# Nanobody variants against a DUF7344 domain-containing protein

The target is a DUF7344 domain-containing protein from Haladaptatus sp. W1.

Target sequence: MNDGEHQHEAGEDTLSTAELHAVLMSEERRQVLQFFLERDESVATMNEVANHLAAPDGGFEEPERAKMALHHALLPKLADTGVLEYDSQSNRTRYRGHKRLEALLSVTSVA

Starting nanobody, numbered sequentially along the chain: EVQLVESGGGLVQAGGSLGLSCSASGLTYPPLAMGWYRQAPGKQREFVARILSSMRTSYADTVKGRFTISRDNAKNTVYLQMNSLKPEDTAVYYCSSLLSKNDRYWGQGTLVTVSS

In silico complex, binder last:
């Protein structure tokens, strides 16, 4: 046994299964993913995503708080996975997809 | 291989109702989304309705309040209930299944004709 890092063998990317689960434990990150899955377009502005998160069944009381969370936490964390790209200068997000994350989302979704 | 089979199309008079269904086979896990698109003669295919694995729904503005999408995950089947049909709803209706962003499947289509 040389190294203790043999647990990261199966993915198409660098993320472990545990890391993918951790991404999906956040309701807010799931809501961002749902926003892109509810539409055919892959590109959205910060305002469009924030309005989704601040909708009546969303997790934020108002769009401004959602924009702060998106900019500082939600979009950077999702971008680290490669599921989307976030350009803070243009305030645009491009959804790229991520097969393993999306497969996990599909089996862990509850109505 | 994933296959989608639509049924329920037909001829109906304006103001009438029609139900479509789409059965999916060959799936290894539930699709992220299932939905309906339509294409009228000489027009581009357009979105009609979508239902996510979470059961959230979305509709094109032209059908809101008249059409209802639903999903039975146990049967891997999606349904489209179409009420208050108009001649403008005449089209071939296509079922769609989205397994991942880059993994979308289409059915062969079912013709819906709404006569005035």
């Amino acid at each position: 046994m040389n190294d203790g890092e043999h647990q990261h063998e199966a993915g198409e990317d660098t993320l472990s299964t545990a890391e993918l689960h951790a991404v999906l434990m956040s309701e807010e990150r799931r809501q961002v993913l749902q926003f892109f899955l509810e539409r055919d377009e892959s590109v959205a502005t910060m305002n469009e995503v924030a309005n989704h998160l601040a909708a009546p069944d969303g997790g934020f009381e108002e769009p401004e708080r959602a924009k702060m969370a998106l900019h500082h936490a939600l979009l950077p964390k999702l971008a680290d996975t490669g599921v989307l790209e976030y350009d803070s200068q243009s305030n645009r997000t491009r959804y790229r997809g991520h097969k393993r994350l999306e497969a996990l989302l599909s089996v862990t979704s509850v109505a | 291989e994933v296959q989608l089979v639509e049924s329920g199309g037909g001829l109906v008079q304006a103001g009438g109702s029609l139900g479509l269904s789409c059965s999916a086979s060959g799936l290894t896990y539930p699709p992220l989304a299932m939905g309906w698109y339509r294409q009228a003669p000489g027009k581009q295919r357009e979105f009609v309705a979508r239902i996510l694995s979470s059961m959230r729904t979305s509709y094109a503005d032209t059908v809101k309040g008249r059409f209802t999408i639903s999903r039975d995950n146990a049967k891997n089947t999606v349904y489209l209930q179409m009420n208050s049909l108009k001649p403008e709803d005449t089209a071939v209706y296509y079922c769609s299944s989205l397994l991942s962003k880059n993994d979308r499947y289409w059915g062969q289509g079912t013709l819906v004709t709404v006569s005035s």

All structures and outcomes here come from computed predictions of the interface, not from measured affinities.

Variant 1. S54L/K101Q is predicted to diminish binding sharply relative to the reference, meaning the best design so far, here the starting nanobody. In the reference, CDR2 residue S54 only grazes target Q34, S109 and A111. K101, in CDR3, hydrogen-bonds to target S42, lies against Y95 and G97, and makes a backbone hydrogen bond to E102. The variant cannot be placed reliably on the target, so its contacts are unknown and neither swap can be singled out.

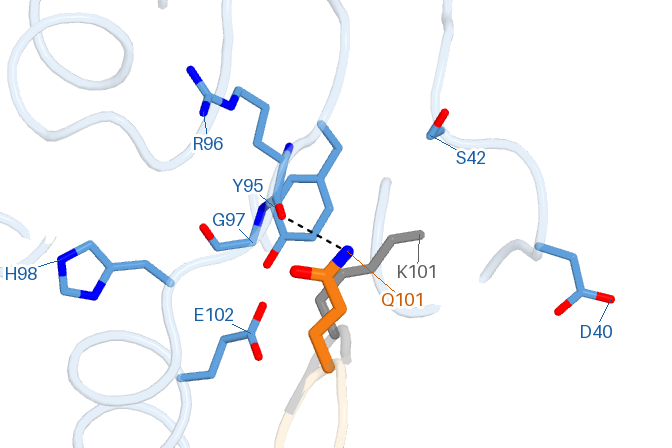
K101Q, with the old side chain in gray, the new one in orange and target residues, including S42, Y95, G97 and E102, in blue. Throughout, dashed lines are the polar contacts of just the one model drawn; the description keeps to bonds found in a majority of the models.

Variant 2. With S58Q, computed binding goes down steeply. S58, in CDR2, sits at the fringe of the interface in faint contact with target E38. Glutamine is also polar but reaches farther, and may be too long for this spot, although the variant yields no dependable model in which to check this.

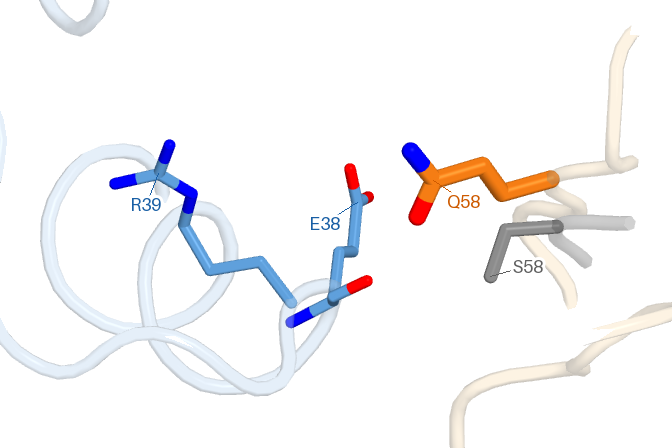
S58Q beside target E38 and R39.

Variant 3. S100K is predicted to be very harmful. The CDR3 serine brushes target K99 and E102, and the binding mode becomes uncertain once it is replaced. A lysine could in principle pair with E102, but it also brings a long, positive side chain close to K99. Crowding or charge repulsion is therefore a plausible cause.

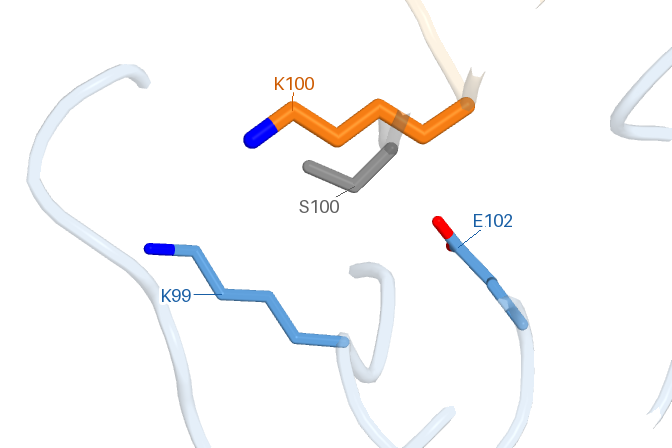
S100K beside target K99 and E102.

Variant 4. R50S/S54Y lowers computed binding by a wide margin. In the reference, CDR2 residue R50 forms a salt bridge with target D40, hydrogen-bonds to the E38 backbone and rests against E38 and R39. Serine has neither the charge nor the reach to do the same. Its loss is a likely cause, but the bulky tyrosine at position 54 arrives with it, and no trustworthy complex emerges to separate the two.

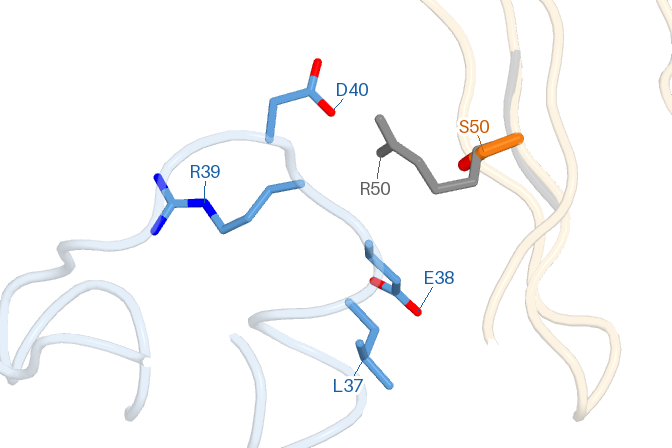
R50S, with the variant overlaid on the earlier design's pose, near target L37, E38, R39 and D40.

Variant 5. K101F is predicted to boost binding, and this variant becomes the reference. The phenylalanine gives up the lysine's hydrogen bond to target S42, but keeps the packing against Y95 and G97 and the backbone hydrogen bond to E102, and adds contact with R96. A flat ring suits a surface formed by a tyrosine and the exposed backbone around a glycine. The result suggests that covering this patch matters more than supplying a positive charge.

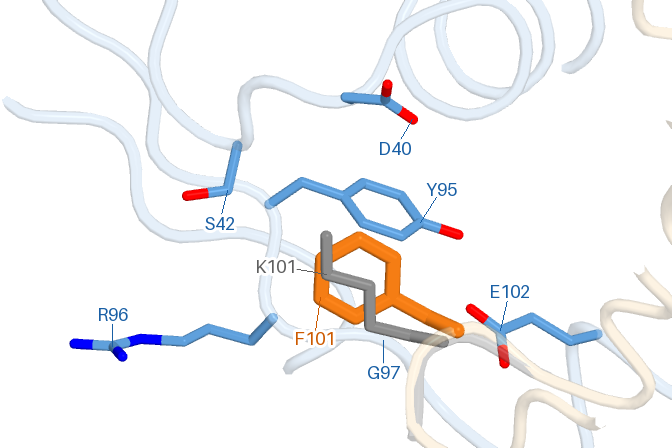
K101F among target S42, Y95, R96, G97 and E102.

Variant 6. For L32I/N102F, the prediction is a large drop in binding. In the reference, CDR1 residue L32 nestles among target L37, E102, L105 and S106, while N102 in the binder's CDR3 hydrogen-bonds to the backbone of target R96. Isoleucine remains hydrophobic but branches closer to the backbone, and phenylalanine has no side-chain group to make the asparagine's bond. The variant has no well-defined pose, and the pairing leaves each swap's share unresolved.

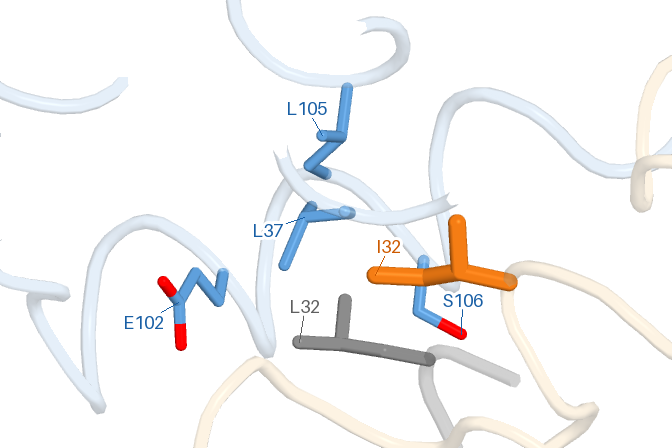
L32I among target L37, E102, L105 and S106.

Variant 7. S54N/R104K is predicted to be harmless but no real help, so the reference stands. N54 skims target Q34 and S109 just as the serine does. In CDR3, K104 forms a salt bridge with target D40, which R104 only approaches in the reference model. Elsewhere, binder F101 gains contact with target S42, and binder S53 loses contact with target S106. Both swaps preserve the character of the side chain, one polar and one positive, which may explain the even result.

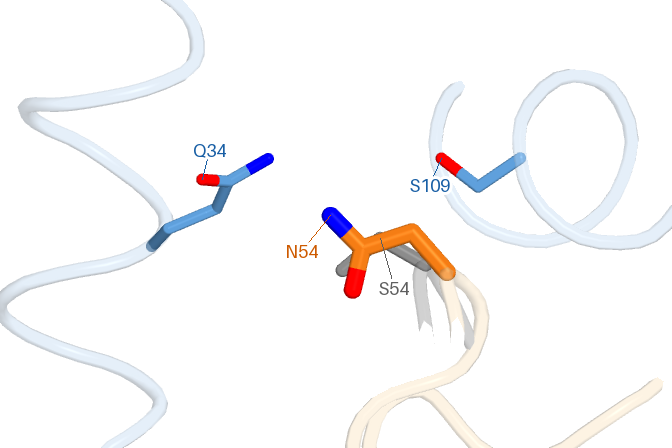
S54N beside target Q34 and S109.

Variant 8. Computed binding falls heavily with S53Q/N102F. In the reference, the small CDR2 residue S53 sits against S106 on a target helix, where a longer glutamine may not fit. The second swap again removes the side chain that bonds to the target R96 backbone. Either could be responsible, as the prediction does not settle on a binding mode.

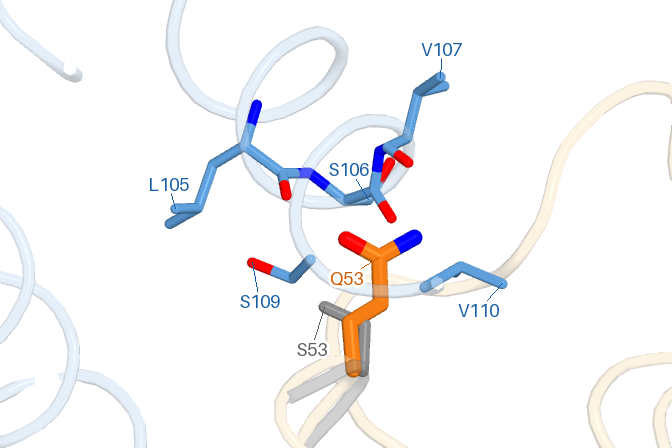
S53Q, with the variant overlaid on the earlier design's pose, near target L105, S106, V107, S109 and V110.

Variant 9. N102F alone is predicted to be strongly harmful. F102 lies against target R96 but cannot replace the asparagine's hydrogen bond to its backbone, and neighboring binder residue F101 loses its own contact with R96. The site appears to need a polar partner for the backbone more than extra hydrophobic surface. This swap could by itself account for the losses in variants 6 and 8, which therefore say little about L32I or S53Q.

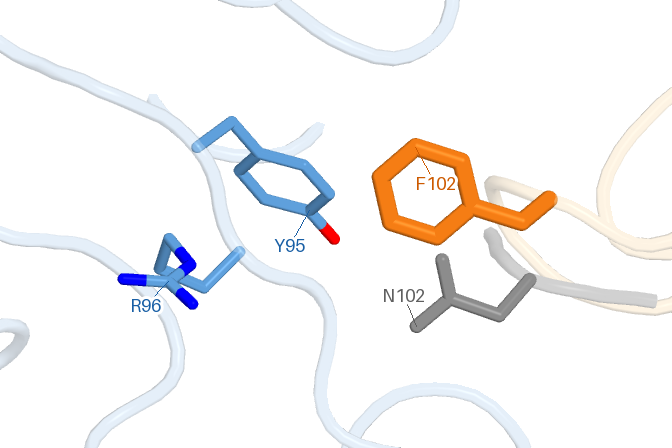
N102F beside target Y95 and R96.

Variant 10. S53L/F101L is predicted to diminish binding greatly. The first swap puts a larger, nonpolar side chain where serine meets target S106. The second removes the ring that covers target Y95, R96 and G97, leaving a smaller, branched group. Crowding at one site and poorer coverage at the other are both possible, but the modelled complex is too uncertain to distinguish them.

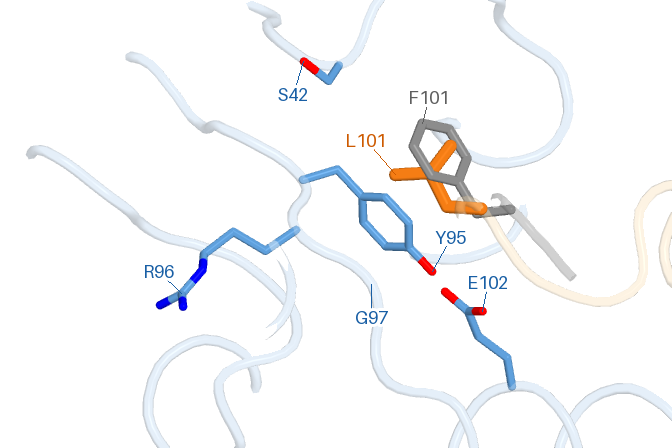
F101L among target S42, Y95, R96, G97 and E102.

Variant 11. With L32V/S58T, computed binding goes up, and both swaps enter the reference. V32 keeps the leucine's contacts with target L37 and E102 while giving up L105 and S106. T58 hydrogen-bonds to target E38, which the serine scarcely reaches. Unlike the glutamine of variant 2, threonine retains a short side chain with a hydroxyl, and its methyl may help to orient that group. The new bond offers an explanation for the gain, but neither swap is tested alone.

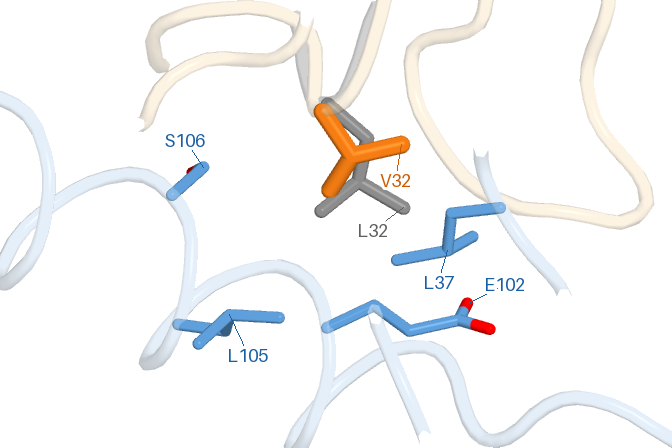
L32V among target L37, E102, L105 and S106.

Variant 12. S53Q/N102F, now on the reference carrying V32 and T58, is predicted to be highly harmful. The swaps replace the serine against target S106 and the asparagine bonded to the target R96 backbone, and no credible pose results. The changes at positions 32 and 58 evidently do not make this pair tolerable.

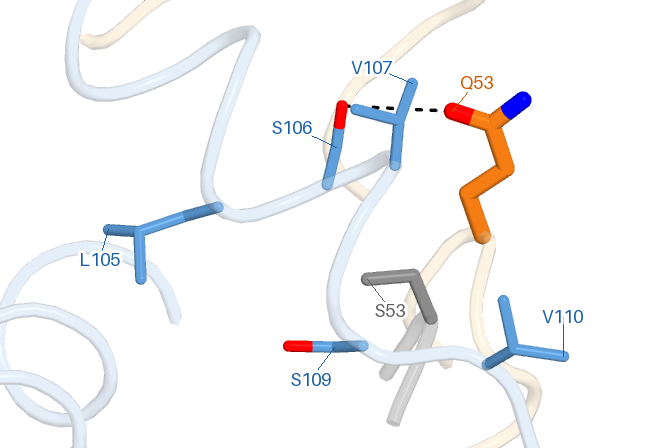
S53Q near target L105, S106, V107, S109 and V110.

Variant 13. N102F on its own sends computed binding far below that of the current reference. The asparagine's hydrogen bond to target R96 is no longer possible, and this time the nanobody cannot be positioned with any certainty. The outcome agrees with variant 9 and shows that the loss does not require a change at position 53.

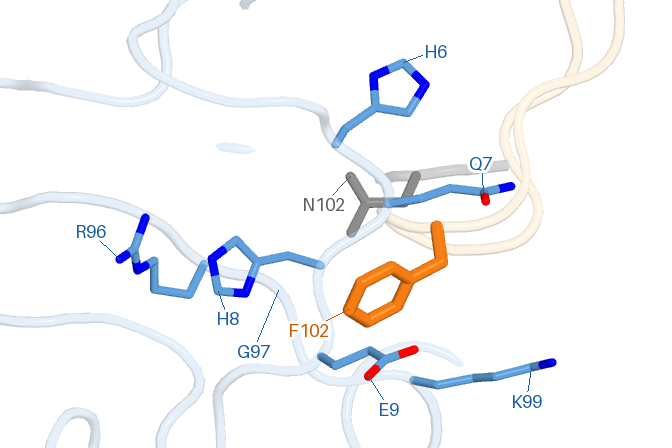
N102F with target R96, G97 and K99 and the N-terminal residues H6 to E9.

Variant 14. S54N/F101W is predicted to be helpful and becomes the new reference. N54 makes the same marginal contacts with target Q34 and S109 as the serine. Like the phenylalanine, W101 packs against target S42, Y95 and G97 and makes the backbone hydrogen bond to E102, but it exchanges contact with R96 for contact with E41. The larger ring may better span the gap between the target loop bearing S42 and the Y95 patch. Tryptophan is the likelier source of the gain, since the contacts at position 54 do not change, although the swap is not isolated.

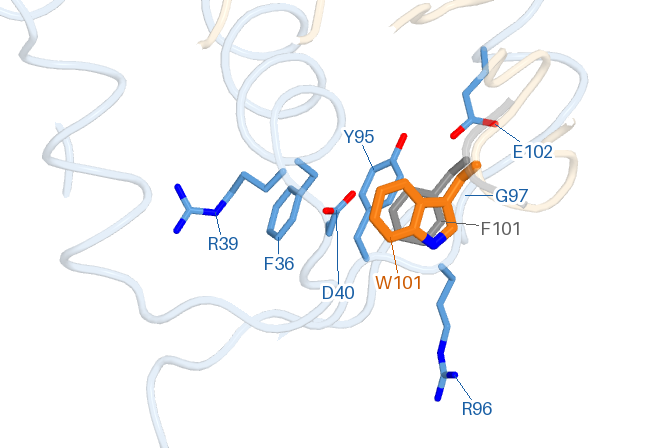
F101W with target F36, R39, D40, Y95, R96, G97 and E102.

Variant 15. N102F, placed next to W101, is predicted to diminish binding severely. The phenylalanine trades the hydrogen bond to the target R96 backbone for simple packing against that residue. Other contacts also disappear: binder Y37 no longer packs against target D40, nor binder R50 against R39, nor binder W101 against E41. This suggests that N102 helps to seat the wider interface.

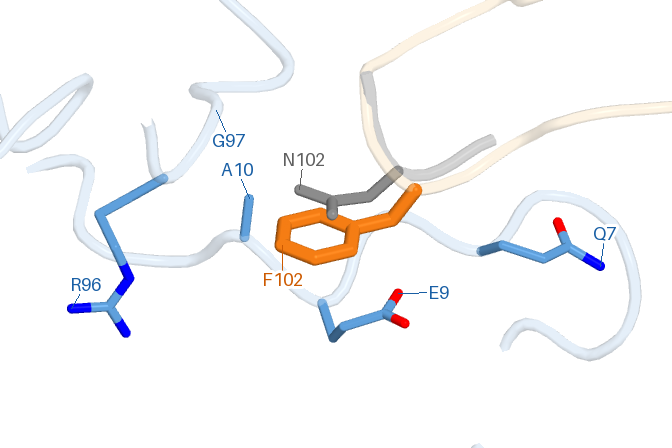
N102F with target R96 and G97 and the N-terminal residues Q7, E9 and A10.

Variant 16. On the W101 reference, S53Q/N102F brings a large fall in computed binding. The reference contacts at stake are those of binder S53 with target S106 and binder N102 with target R96, and the variant's placement is unreliable. Because N102F is so damaging alone, the effect of the glutamine remains unknown.

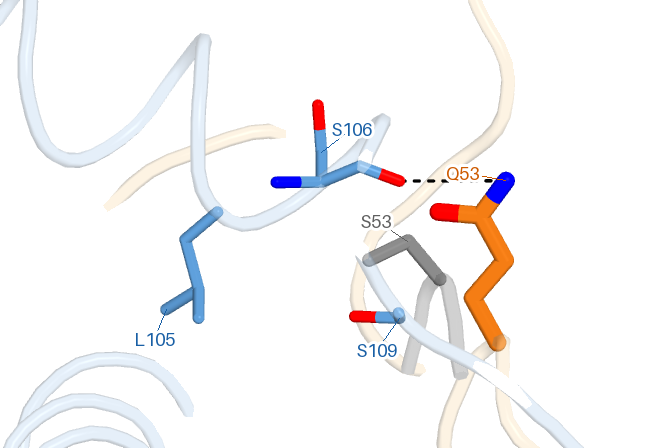
S53Q near target L105, S106 and S109.

The best design overall is variant 14, which differs from the start by L32V/S54N/S58T/K101W. Its predicted binding is far better than that of the starting nanobody, and its interface is modelled with confidence.

Final sequence: EVQLVESGGGLVQAGGSLGLSCSASGLTYPPVAMGWYRQAPGKQREFVARILSNMRTTYADTVKGRFTISRDNAKNTVYLQMNSLKPEDTAVYYCSSLLSWNDRYWGQGTLVTVSS

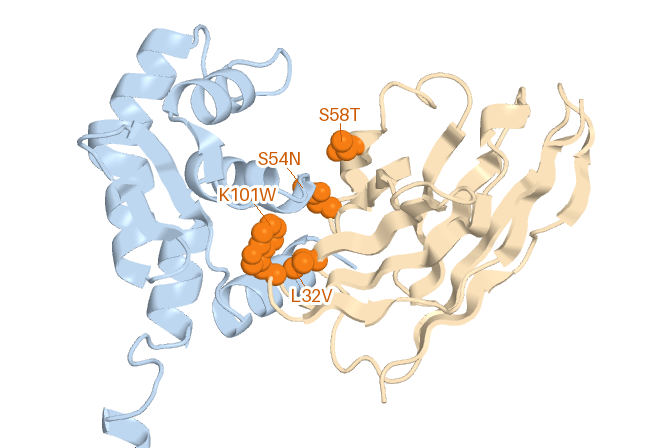
The final complex, with the target in pale blue, the binder in pale orange and the side chains that differ from the start as orange spheres.

The predictions favor a binder whose CDR3 combines a large aromatic residue at position 101, covering target E41, S42, Y95 and G97, with an asparagine at 102 that bonds to the target R96 backbone. Around the acidic target residues, the final model uses positive and hydrogen-bonding side chains. Binder R50 and R104 form salt bridges with D40, framework residue Y37 hydrogen-bonds to it, and binder R56 pairs with E38 and D57. Lysine appears acceptable at 104.

Binder V32 and L52 provide hydrophobic cover for target L37, while binder Y29 meets target A103, and binder P30 and S53 meet target S106. Small polar residues are favored at binder positions 53, 54, 58 and 100, although the T58 hydrogen bond of variant 11 is not evident in the final model.

The clearest swaps to avoid are N102F, S58Q and S100K, each predicted to be very harmful alone. Removing R50, placing glutamine or leucine at 101, enlarging residue 53 and adding a bulky hydrophobic residue at 54 also accompany large predicted losses, but only in combination with other swaps.